The target is a bacterial putative pre-16S rRNA nuclease.

Target sequence: MSVETERTYLGIDYGSRRIGVAKSDPTGLIASALTTLEVRSWRQAIGRLRELIAEYAPRGVVVGYPLHASGEPSAKCEEVEHFIGKLSEVYDGPVYRMDERYSSEEAQQVIHAHGKKAGRDKKRIDRLAAVIILQRFLDERRQS

Starting nanobody, numbered sequentially along the chain: EVQLVESGGGLVQAGGSLRLSCVASGITLEGLWLAWYRQPPGNERDWVATIYNGYTAYADSVKGRFTVSRDNAKNTLYLQMNSLEPEDTATYYCWDSDNGIWGQGTLVTVSS

Backbone model:
Amino acid sequence: MSVETERTYLGIDYGSRRIGVAKSDPTGLIASALTTLEVRSWRQAIGRLRELIAEYAPRGVVVGYPLHASGEPSAKCEEVEHFIGKLSEVYDGPVYRMDERYSSEEAQQVIHAHGKKAGRDKKRIDRLAAVIILQRFLDERRQS
Amino acid sequence: EVQLVESGGGLVQAGGSLRLSCVASGITLEGLWLAWYRQPPGNERDWVATIYNGYTAYADSVKGRFTVSRDNAKNTLYLQMNSLEPEDTATYYCWDSDNGIWGQGTLVTVSS
């Protein structure tokens, strides 16, 4: 019963050309693919995210964070931090960073199994990456 | 009630130093992803630095000059700013993105 009856989260796989988006079910247990956004400009990408946030009213947005295996920031981390900052202008709720260091091998295995389809499935691969990011977040919260 | 309160801003000459503090109440900062952002006059808010446990990262424009740190005993996030330049003039905000909480900001003005 509480004001938290909906526990939907959005998951984001940020990329310079495409942003993969996943969502959880309302109970916050299972991640599934939602869409892939083409990035022509930051204004356009944030505008599309604003629409998704309005539709799903997520309890939080989870963004993949691409550290090197060494734990050092990659060049993409700065881009992700800028993206997160812009996201905060259209979303008042929590924004979580999900460390991707150890998920890259798991993601490769899952993506390999699913991503051997035709080349036009690049957007599906982006969405799957977002699903992996979000699912790991959901699993870790359940264990806590 | 969760609050983040920045302090330590002010007017400083180029080449000078300032240390900003962000004191938290209502939450424990240890274990959270914490960041400093800044908003130059008339511009959008830009990322400055992030800290998470032992991980730190900095925007290229401040790398080598700014250091983010956390004192868990005081529940306080710090930003040490050295070799300040006029381009560092901005309102500085601390952000606990895990809880969606921003501070009110502290103004830093760097004069030439």

Every structure and binding effect described here comes from computation rather than measurement.

The first design makes two mutations in the binder, Y55→L/N99→Q, and is modelled as a far weaker binder. In the starting nanobody, Y55 in CDR2 hydrogen-bonds to the target's Y65 and rests against its Y65, L67 and P73, while N99 in CDR3 only grazes target P94. The variant has no reliable pose. Losing the tyrosine's contacts is a plausible cause, though the two mutations can't be separated. The starting nanobody remains the incumbent.

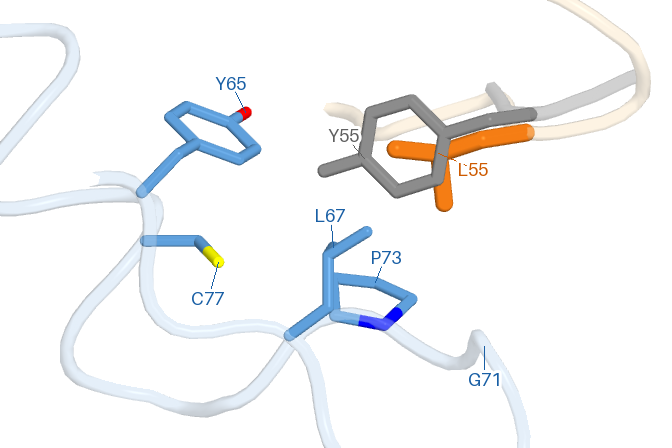
Y55→L laid onto the earlier pose, with the old side chain in gray, the new one in orange, and target residues including Y65, L67 and P73 in blue. Throughout, dashed lines are the polar contacts of just the one model drawn; the discussion ignores those that don't recur across predictions.

G100→H, in CDR3, makes for a better predicted binder. The glycine merely brushes the target's loop at D92, G93 and P94. Histidine lies against target S88, D92 and G93 and hydrogen-bonds to the G93 backbone. These contacts apparently outweigh a lost hydrogen bond between the binder's D98 backbone and target Y96. This design becomes the incumbent.

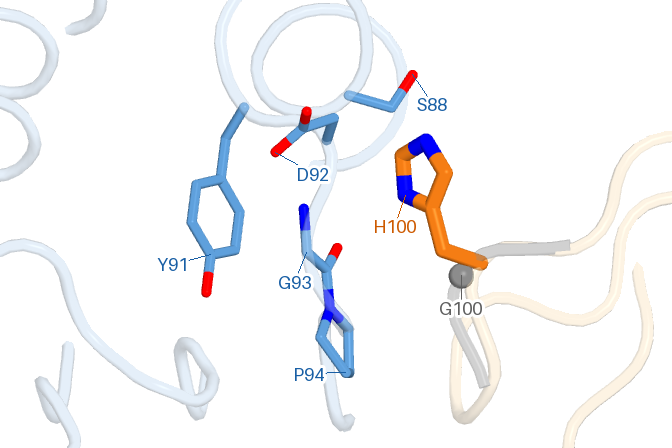
G100→H beside target S88, D92, G93 and P94.

With Y55→H/H100→G, the modelled interface binds far worse. H55 gives up the tyrosine's hold on target Y65, L67 and P73, instead touching G71 and bonding to its backbone. Restoring glycine at binder position 100 leaves no steady contact there, which probably explains part of the drop. New contacts from the binder's W33 to target R97 and D99 don't compensate.

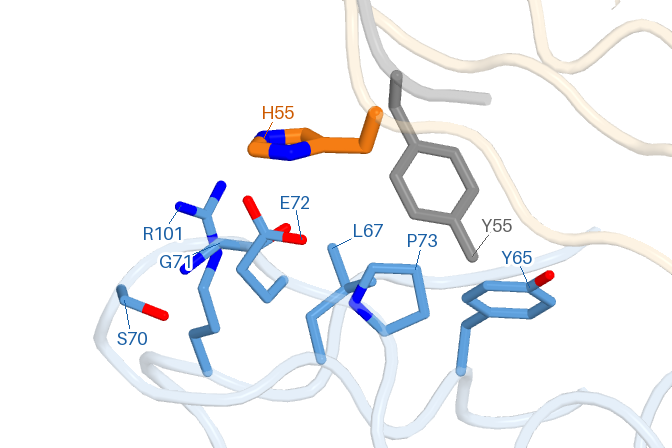
Y55→H among target Y65, L67, G71 and P73.

The Y55→E variant roughly keeps its predicted affinity. Glutamate also leaves the target's Y65, L67 and P73, but its negative charge finds a salt bridge with target R101. That looks like an even trade, suggesting that this position can do without a ring if it gains another partner. The incumbent keeps Y55.

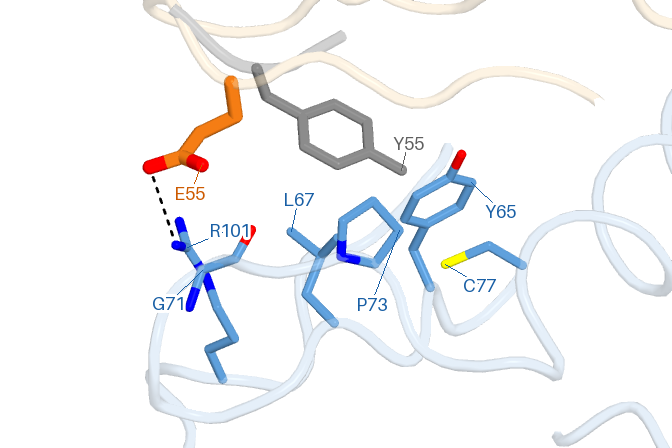
Y55→E with target Y65, L67, P73 and R101.

Modelled with the target, S97→P in CDR3 appears to be a much weaker binder. The serine pairs backbone to backbone with target V95, and its hydroxyl bonds to both the V95 backbone and target R97. Proline retains the backbone pairing but has no hydroxyl. Losing those side-chain bonds likely drives the decline, along with contacts lost at the binder's Y37, T50 and H100. Serine stays.

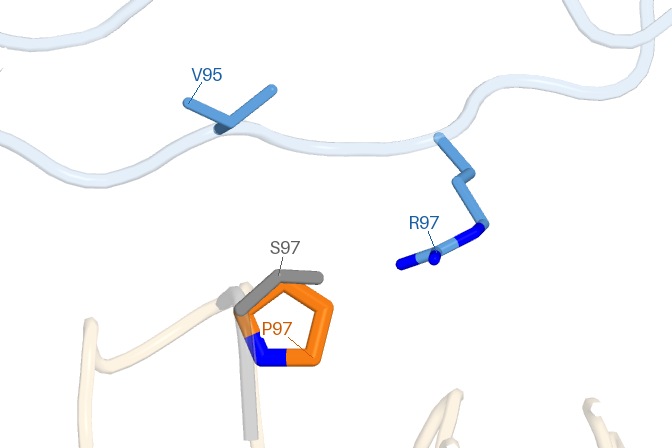
S97→P next to target V95 and R97.

One residue along, D98→N makes for an essentially unchanged binder in the prediction. Aspartate and asparagine are similar in shape, and both lean on target Y96, so the negative charge seems to matter little here. The mutation isn't adopted.

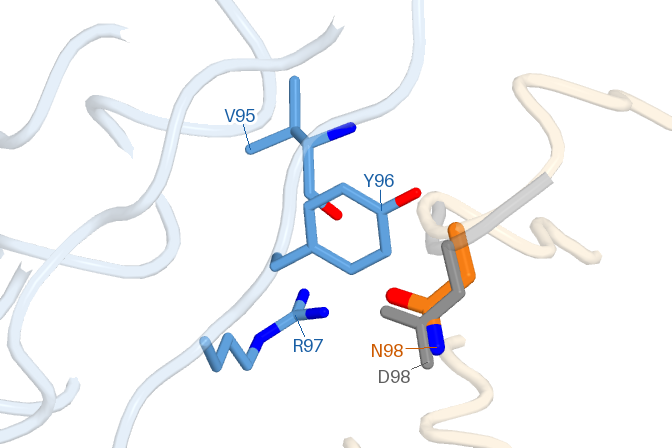
D98→N alongside target V95, Y96 and R97.

For W33→Q/Y55→F, the interface is computed to bind better. In CDR1, W33 lies against target Y65 and R97. Glutamine instead contacts Y96 and R97, and its amide hydrogen-bonds to both the backbone and side chain of R97. The binder's F55 loses the bond to target Y65 but keeps a ring against L67, G71 and P73. The new polar bonds may explain the gain, although neither mutation is tested alone. Both join H100 in the incumbent.

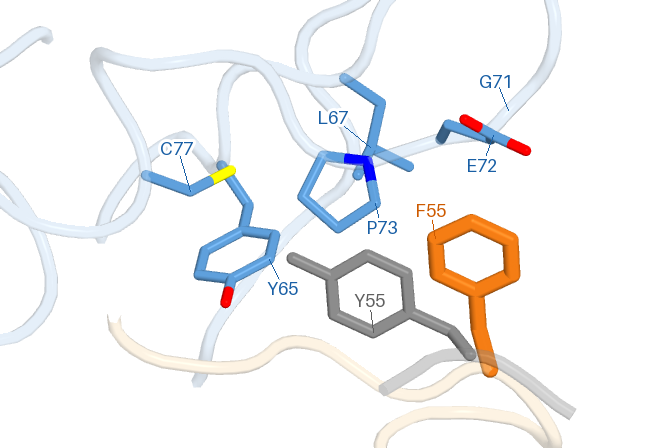
Y55→F with target Y65, L67, G71 and P73.

The D98→N/H100→G variant loses a great deal of predicted affinity and has no dependable pose. In the incumbent, D98 touches target Y96, and H100 bonds to the target backbone at S88, Y91 and G93. Since D98→N alone is about neutral in the earlier background, removing the histidine is the likelier cause. The incumbent stands.

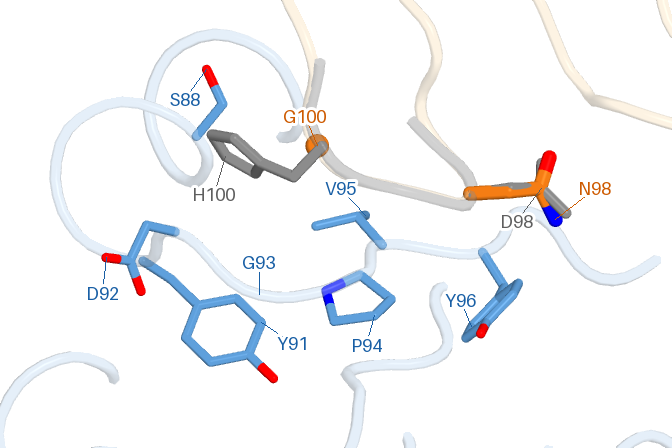
D98→N/H100→G laid onto the earlier pose, near target S88, Y91, G93 and Y96.

T50→I, in CDR2, comes out as a far weaker binder when modelled. Threonine hydrogen-bonds to target E81 and sits against target R97. Isoleucine would put a larger, purely hydrophobic group beside those charged residues, with no hydroxyl to offer E81. That mismatch is a reasonable explanation, though the variant can't be placed with confidence. T50 is retained.

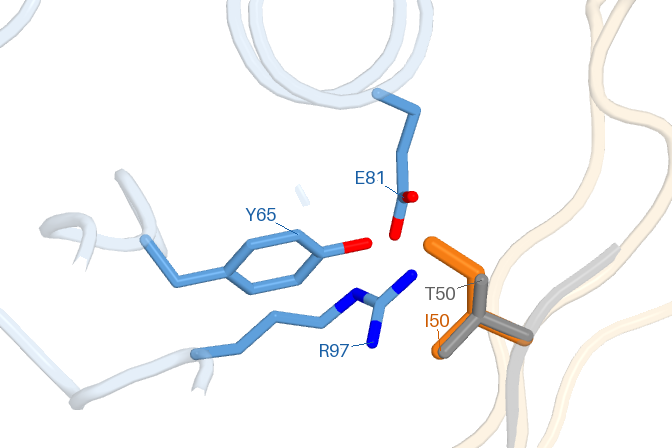
T50→I laid onto the earlier pose, near target Y65, E81 and R97.

Q33→T/S97→I makes for a much worse predicted binder, with no convincing pose. The incumbent's Q33 and S97 both hydrogen-bond to the target strand running from V95 to R97. Threonine may be too short to stand in for glutamine, and isoleucine's side chain can't make serine's bonds. Either change could be responsible, and neither is kept.

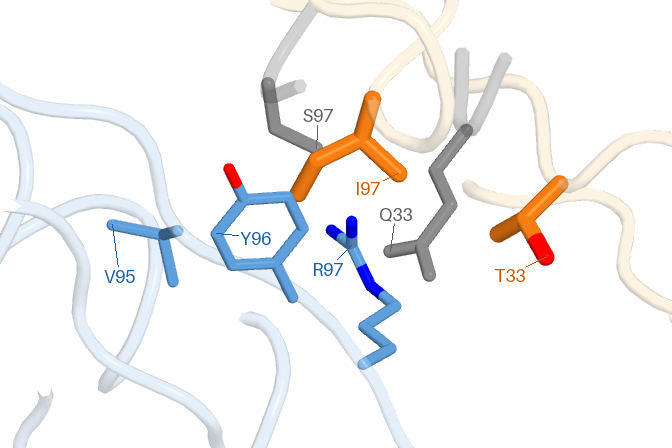
Q33→T/S97→I beside target V95, Y96 and R97.

With Q33→F/F55→Y, the interface is expected to bind far worse. F33 touches target Y65, R97 and D99 but can't reproduce glutamine's hydrogen bonds to R97. Y55 still meets target L67 and G71 but loses P73. Because tyrosine serves at position 55 in earlier incumbents, suspicion falls more on F33, though the pair doesn't settle it. The incumbent is unchanged.

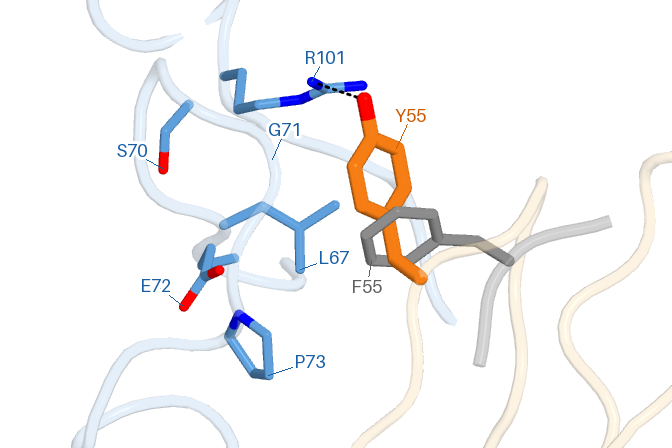
F55→Y among target L67, G71, P73 and R101.

The W95→Q variant suffers a large loss of predicted affinity. This CDR3 tryptophan rests on I84 and S88 in a target helix, and with glutamine in its place no trustworthy pose emerges. A smaller, polar side chain probably can't cover that patch as the broad indole does. W95 stays.

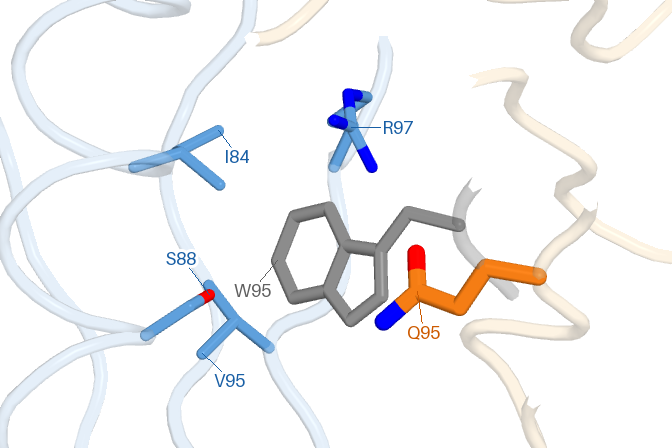
W95→Q with target I84, S88, V95 and R97.

The modelled Q33→D/Y52→H variant looks like a far weaker binder, and its pose is uncertain. The incumbent's Y52, in CDR2, lies against target Y65 and R97 and bonds to the backbone of R97 and D99, while Q33 also bonds to R97. Both replacements are shorter and may fail to reach, and aspartate lacks glutamine's hydrogen-bond donor. A negative charge near the target's arginine doesn't rescue the pair, which is dropped.

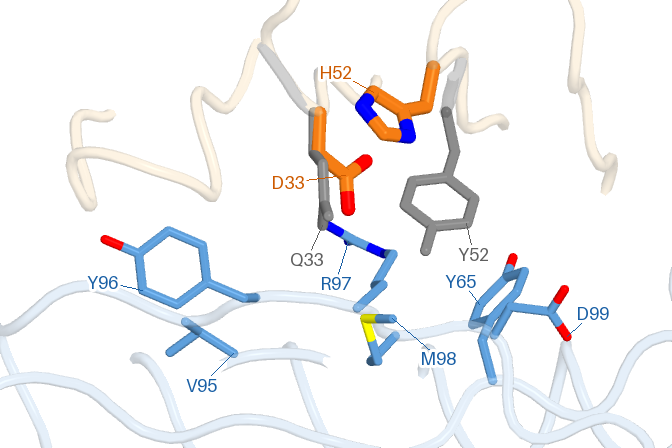
Q33→D/Y52→H laid onto the earlier pose, near target Y65, Y96, R97 and D99.

Y52→F/D98→A makes for a much worse binder in the computation, again without a reliable pose. Phenylalanine lacks the hydroxyl that Y52 offers to the target backbone at R97 and D99, and alanine trims the side chain that meets target Y96. Either loss could matter, so the blame can't be divided. The incumbent holds.

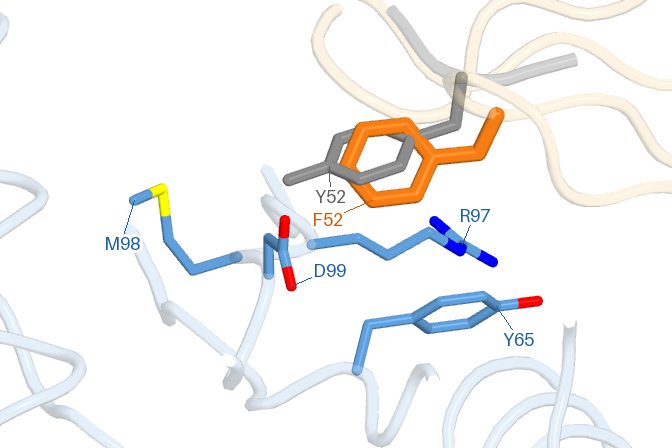
Y52→F beside target Y65, R97, M98 and D99.

For E30→R/D98→N, the predicted interface binds better. N98 keeps the contact with target Y96 and adds a hydrogen bond to the backbone of target V95. Binder position 30, in CDR1, makes no steady contact as either glutamate or arginine. The new bond may help, but D98→N alone is about neutral in the earlier background, so the contacts don't fully explain the gain. Both mutations are kept.

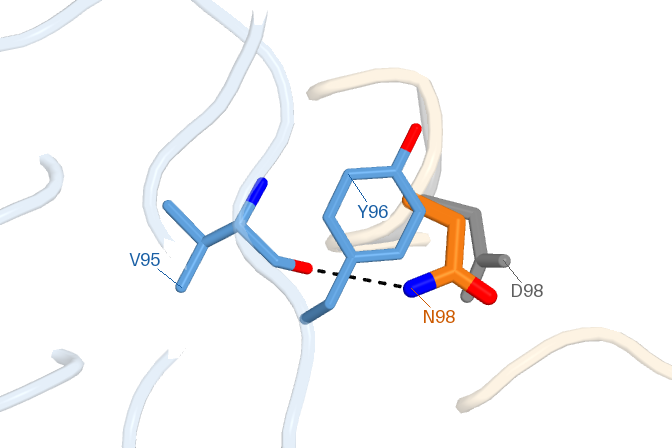
D98→N next to target V95 and Y96.

That design is the best overall. It carries E30→R/W33→Q/Y55→F/D98→N/G100→H, has a confidently modelled interface, and is predicted to bind far better than the starting nanobody.

Final sequence: EVQLVESGGGLVQAGGSLRLSCVASGITLRGLQLAWYRQPPGNERDWVATIYNGFTAYADSVKGRFTVSRDNAKNTLYLQMNSLEPEDTATYYCWDSNNHIWGQGTLVTVSS

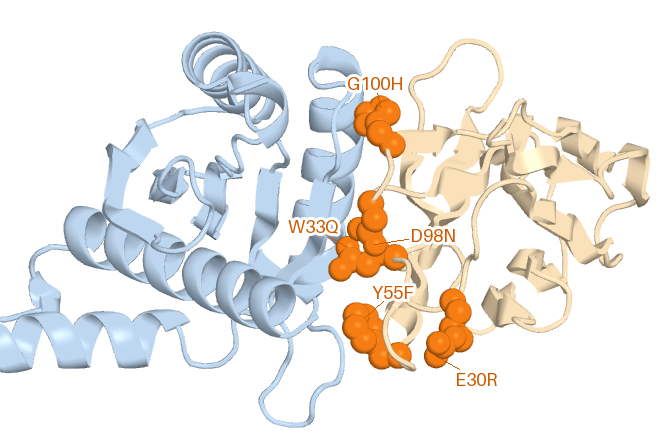
The final complex, with the target in pale blue, the binder in pale orange, and side chains that differ from the start as orange spheres.

For this target, the predictions favor a binder that hydrogen-bonds along the exposed V95 to R97 strand and the loop before it. On the binder, that means serine at 97 and histidine at 100, each supported by a single mutation. Glutamine at 33, tyrosine at 52 and asparagine at 98 fit the same picture, though their advantage is seen only in paired mutations, as is that of R30.

Against the target's helix, the predictions favor a small hydroxyl-bearing residue at binder position 50, facing E81, and a large aromatic at 95, covering I84 and S88. The binder's framework residues Y37, W47 and D60 also meet this helix, and its E44 forms salt bridges with target R43 and K86, but none of these is varied. Binder position 55 allows more choice: a phenylalanine or tyrosine ring can rest on target L67 and P73, or a glutamate can pair with target R101.

The clearest things to avoid in the binder are glycine at 100, proline at 97, isoleucine at 50 and glutamine at 95. More tentatively, the predictions discourage shortening the side chains at 33 and 52 or stripping away the polar groups with which they reach the target's backbone.